# A nanobody against a bacterial ketopantoate reductase C-terminal domain-containing protein

The site on this bacterial ketopantoate reductase C-terminal domain-containing protein posed a problem of mixed chemistry. Its helices displayed acidic and basic side chains close together, interspersed with nonpolar ones, so a binder had to cover the surface without stripping water from charges it could not pair.

Target sequence: MKILKNPFWEKFLLISAFSGVGAVTRVPIGIIRSFPETRKLLNDAMKEVMQVANARGVNLDQISLKKTWDFFDNLPPQGTASMQRDIMDGKPSELESQTGTIVRYGKESNVPTPINTFIYNSLLPVEKIARGLLNIAG

Starting nanobody: QVKLEESGGGLVQAGGSLRLSCAASGSTFSDLEMGWFRQAPGKEREFVADISTSGSIMYYADSVKGRFTIYRDNYKNTVYLQMNSLKPEDTAVYYCNAFDVLTSKDYWGQGTQVTVSS

All structures and outcomes described here were computed predictions, and none was measured in an experiment. Residues are numbered sequentially along each chain, not by an antibody scheme.

In the starting model, the binder's D31 formed a salt bridge with target K40, its E33 and D50 with target K47, and its D106 with target K66. Each step applied one or more replacements to the incumbent, the best design up to that point.

## CDR3 and the surface around target R39 and W69

In step 1, T103D scored below the starting design. The threonine had made no steady contact with the target, and the variant could not be placed with confidence, so the contacts did not explain the loss.

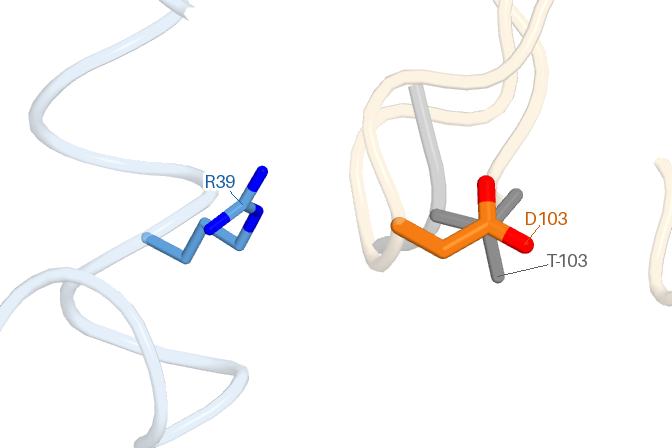
T103D beside target R39, with the old side chain in gray, the new one in orange and the target in blue. Each close-up shows one of several predicted models, with close polar atoms joined by dashes; the text counts only contacts that most of the models share.

Step 2, L102M, was superior by the score and became the incumbent. Leucine had rested against target P36, whereas methionine reached both P36 and R39. Its longer, flexible chain may have suited the nonpolar stem of the arginine. The gain came despite lost CDR2 contacts with target K47 and Q51.

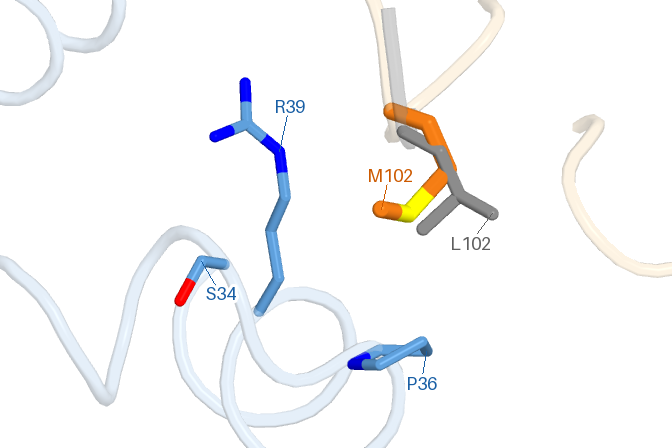
L102M with target S34, P36 and R39.

S104Q, in step 3, scored below the incumbent. Glutamine stayed against target W69 but exchanged serine's hydrogen bond to target R39 for bonds to D70 and D73. Binder F99 and V101 also lost packing on target L65 and K40, respectively, so the new bonds may have come at the expense of the loop's fit.

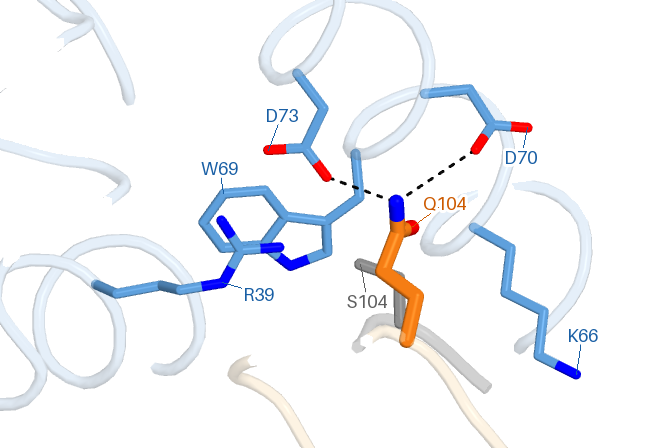
S104Q among target R39, K66, W69, D70 and D73.

Step 4 introduced V101F, which scored far below the incumbent. Valine had nestled against target R39, K40 and N43 while its backbone hydrogen-bonded to R39. No reliable binding arrangement emerged with phenylalanine, whose ring was probably too large for that space.

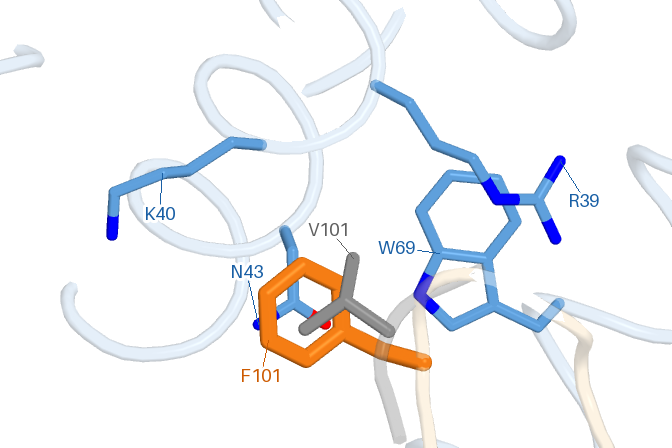
V101F with target R39, K40, N43 and W69.

By the score, M102N in step 5 was far inferior. Methionine had covered target P36 and R39, and with asparagine the nanobody's placement became uncertain. A short polar amide was presumably a poor partner for a proline ring and an arginine stem.

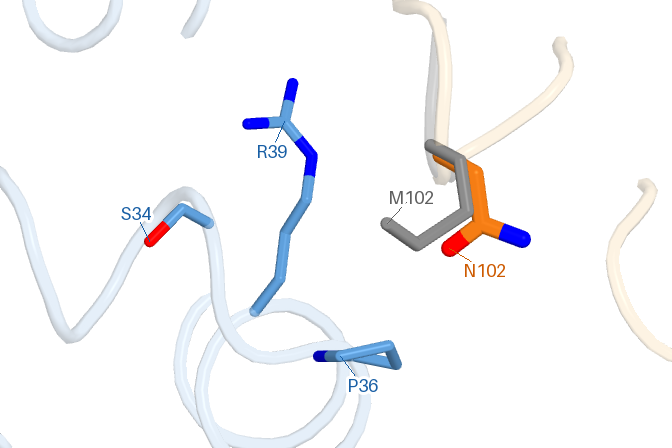
M102N near target S34, P36 and R39.

In step 6, F99Y scored far below the incumbent. Phenylalanine had lain against target L65 and W69, and the variant gave no dependable complex. Tyrosine adds only a hydroxyl, which may have lacked room or a hydrogen-bond partner there.

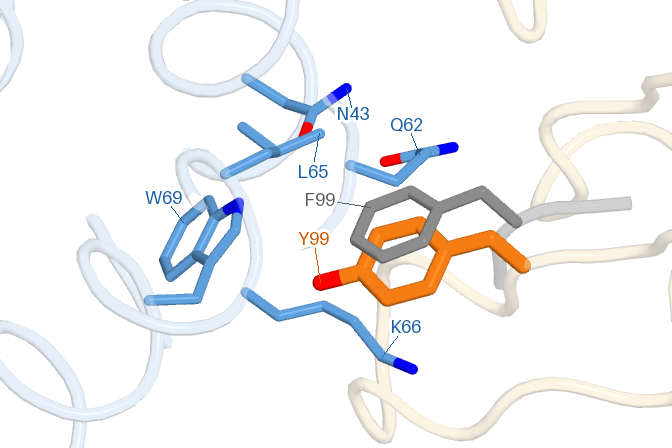
F99Y with target N43, Q62, L65, K66 and W69.

Step 7, S104D, was far inferior by the score. Serine had bonded to target R39 and touched W69, but the aspartate variant could not be positioned reliably. Although an acid might seem a natural partner for arginine, target D70 and D73 lay nearby and may have repelled it.

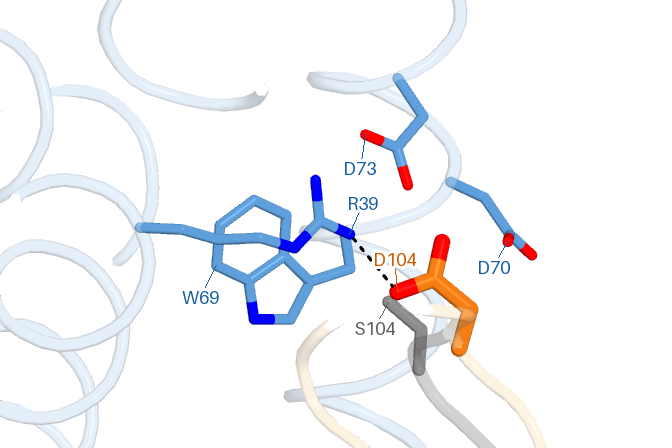
S104D beside target R39, W69, D70 and D73.

## The loops around target K40, D44 and K47

Step 8 combined T53V+I57R+F99H+S104A and scored far below the incumbent. Beforehand, binder T53 had grazed target K40, binder I57 had packed against target D44 and I115, and both CDR3 residues had touched target W69. The variant had no trustworthy modelled complex, and the loss could not be assigned to any one replacement.

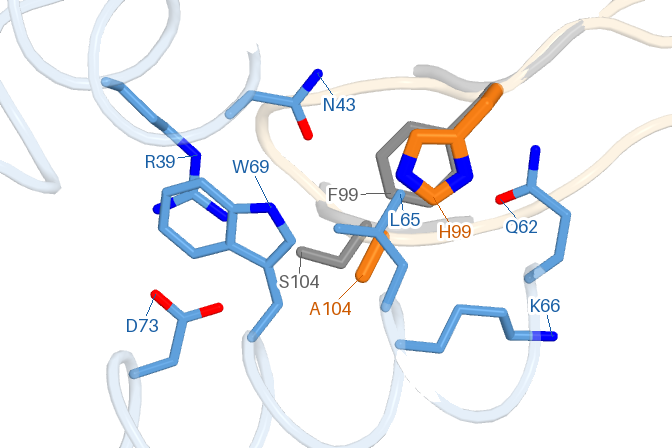
F99H and S104A, with the variant laid onto the earlier design's pose, near target R39, L65, K66 and W69.

S52G scored below the incumbent in step 9. Serine's light contact with target D44 disappeared, as did binder I57's packing on D44 and the contacts of binder S30 and V101 with target K40. Binder S104 gained a hydrogen bond to target D73, but glycine may have loosened CDR2 and its neighbours.

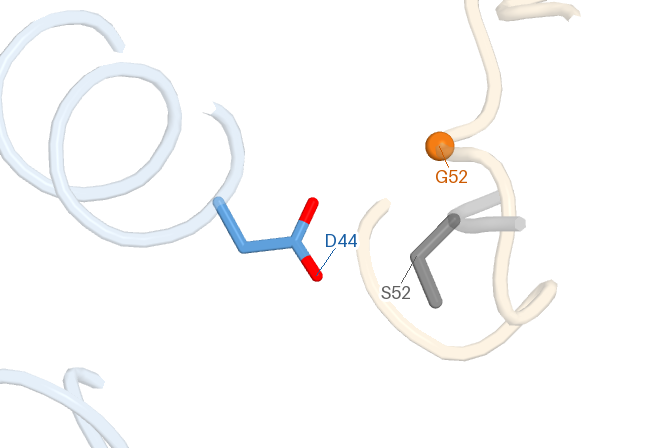
S52G next to target D44.

In step 10, E33D scored above the incumbent and was carried forward. Aspartate kept the salt bridge and packing with target K47 and added a hydrogen bond to target N43, while remaining near the like charge of D44. Being one methylene shorter, it apparently held the same charge in a better position.

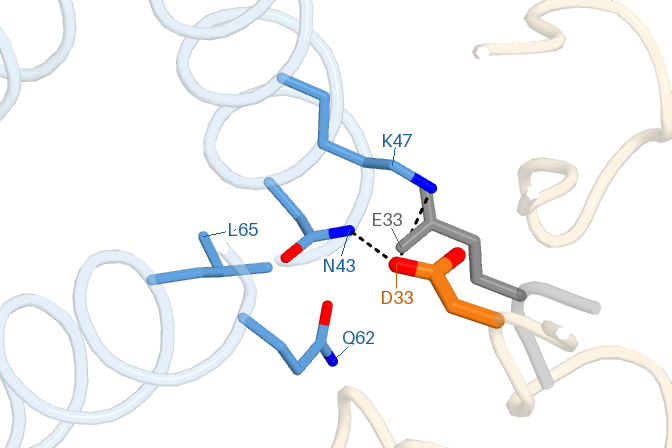
E33D with target N43, K47, Q62 and L65.

Step 11, D31S, was inferior by the score. A salt bridge with target K40 gave way to a glancing contact, which suggested that the negative charge had been contributing.

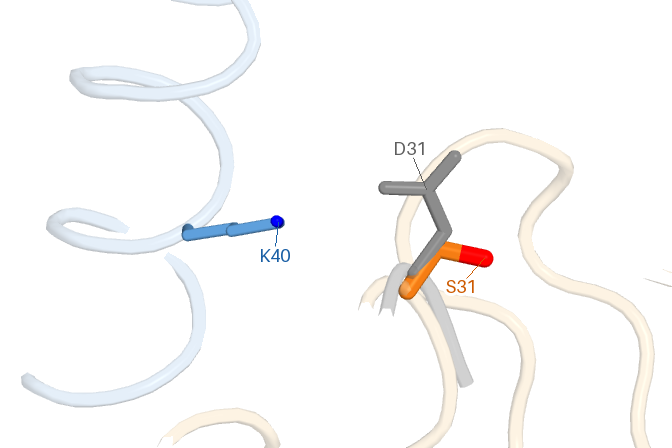
D31S beside target K40.

With S30W in step 12, the design scored below the incumbent. Both residues hydrogen-bonded to target K40 through the backbone, and the indole found no contact of its own. Binder D106 gained packing on target K66, so the contacts left the decline unexplained.

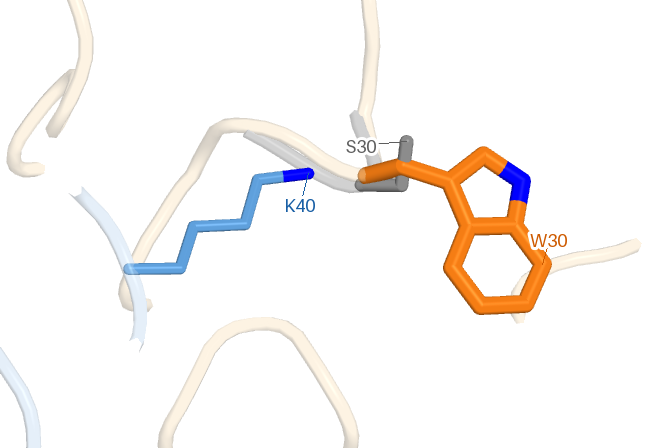
S30W and target K40.

## CDR2 and the patch at target L41 and I115

Step 13, I57T, scored about level with the incumbent, which was retained. Isoleucine had packed against target D44 and I115, while threonine only brushed P114. That packing therefore seemed to contribute little.

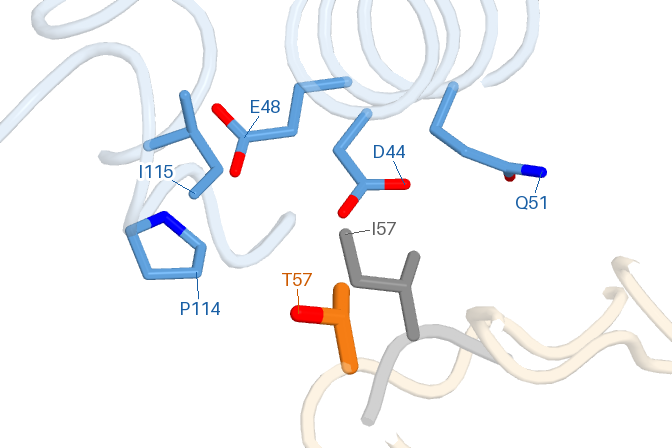
I57T with target D44, E48, Q51, P114 and I115.

G55F, in step 14, was superior by the score and was kept. Where glycine had made no steady contact, the ring lay against target L41, D44 and I115, plausibly burying a nonpolar patch. Binder S52 also gained a hydrogen bond to target D44, and binder T53 settled against target K40, as though the whole loop had seated more closely.

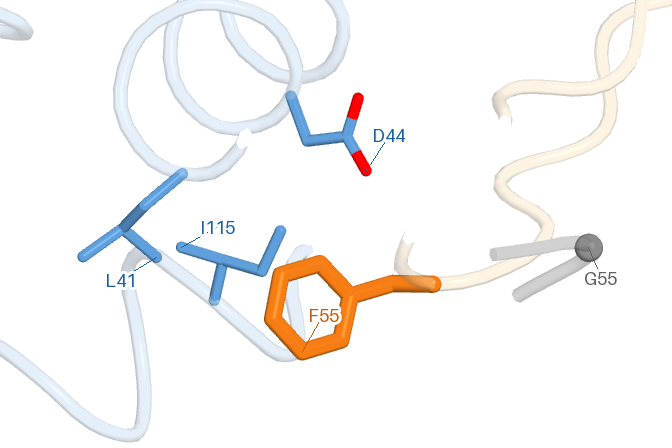
G55F, with the old binder laid onto the new pose, beside target L41, D44 and I115.

Step 15 applied D33E+F55G+M58K+M102L and scored far below the incumbent. Packing by binder position 55 vanished, along with nearby contacts to target K40 and D44. Binder E33 still paired with target K47, L102 still met target P36, and neither residue at binder position 58 made steady contact. Reversing all three accepted replacements probably accounted for much of the fall, though the effect of M58K was not isolated.

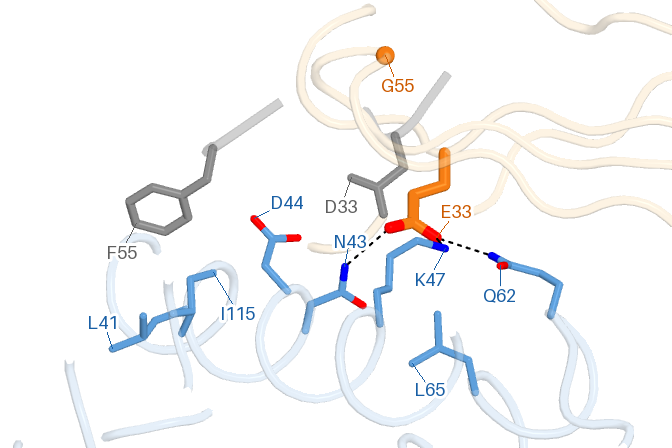
D33E and F55G with target L41, N43, D44, K47, Q62 and I115.

## The flanks at target Q51 and K66

In step 16, S54G+I57V+F99T+S104Q scored above the incumbent and replaced it. Binder G54 grazed target K40 and D44 as serine had, and V57 kept target D44 but lost I115. Binder T99 only skimmed target K66, giving up phenylalanine's packing on Q62, L65, K66 and W69. Binder Q104 traded the bond to target R39 for packing on W69 and a backbone hydrogen bond with K66.

Elsewhere, binder D50 and the M58 backbone gained hydrogen bonds to target Q62 and Q51, respectively, while binder V101 lost packing on target K40. Since S104Q alone had lost in step 3, its effect may have depended on its surroundings, perhaps on a smaller residue at position 99. No single replacement could be credited.

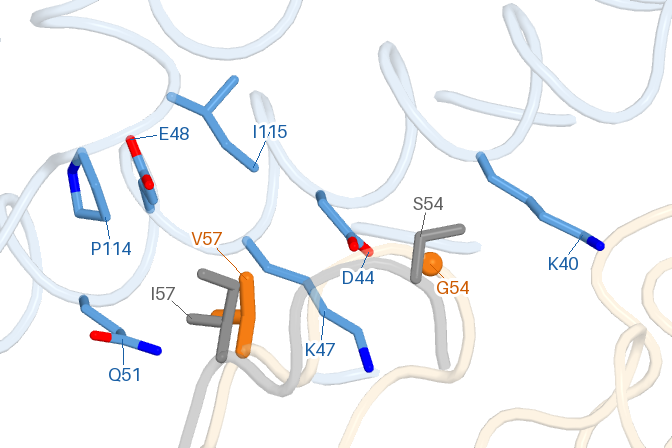
I57V and S54G among target K40, D44, K47, Q51 and I115.

Step 17, Q104W, was inferior by the score. Tryptophan spread across target L65, K66 and W69, but the backbone bond with K66 was lost. So were binder D106's salt bridge to target K66, binder D50's bond to target Q62 and binder V101's packing on target R39. The bulky ring seemed to disturb more than it added.

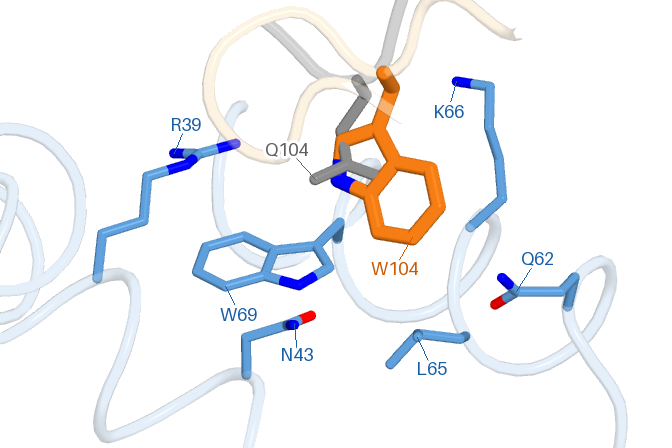
Q104W with target R39, Q62, L65, K66 and W69.

## The whole interface

The best design came from step 16 and scored far above the start, with a confidently predicted interface. It carried E33D+S54G+G55F+I57V+F99T+L102M+S104Q.

Final sequence: QVKLEESGGGLVQAGGSLRLSCAASGSTFSDLDMGWFRQAPGKEREFVADISTGFSVMYYADSVKGRFTIYRDNYKNTVYLQMNSLKPEDTAVYYCNATDVMTQKDYWGQGTQVTVSS

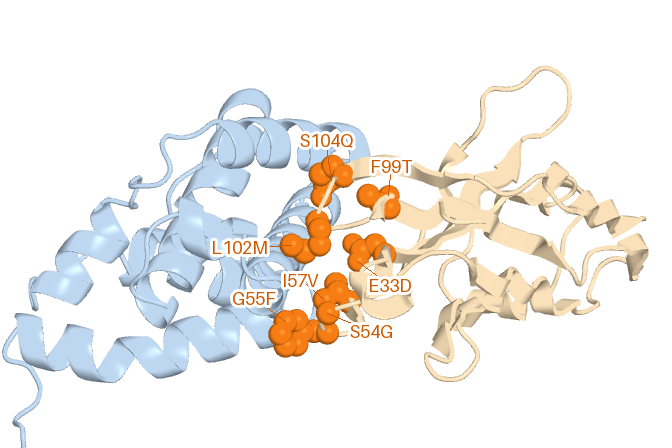
The final complex, with the target in pale blue, the binder in pale orange and the side chains that differ from the start as orange spheres.

The predictions favored acidic binder residues facing the target's lysines: D31 for K40, D33 and D50 for K47, and D106 for K66. Of these, only positions 31 and 33 were varied, with aspartate preferred at both. Binder Y59, against target Q51 and N54, also went untested.

For packing, the predictions favored phenylalanine at binder position 55 over target L41 and I115, methionine at 102 along target P36 and R39, and a compact valine at 101. Serine at 52 was preferred to glycine beside target D44, while position 57 tolerated smaller side chains. Threonine at 99 and glutamine at 104 were supported only as part of a combination.

The predictions disfavored aspartate at binder positions 103 and 104, asparagine at 102, tyrosine at 99, and large aromatic rings at 30, 101 and 104. Added bulk fared best where it reached nonpolar target surface and left the salt bridges intact.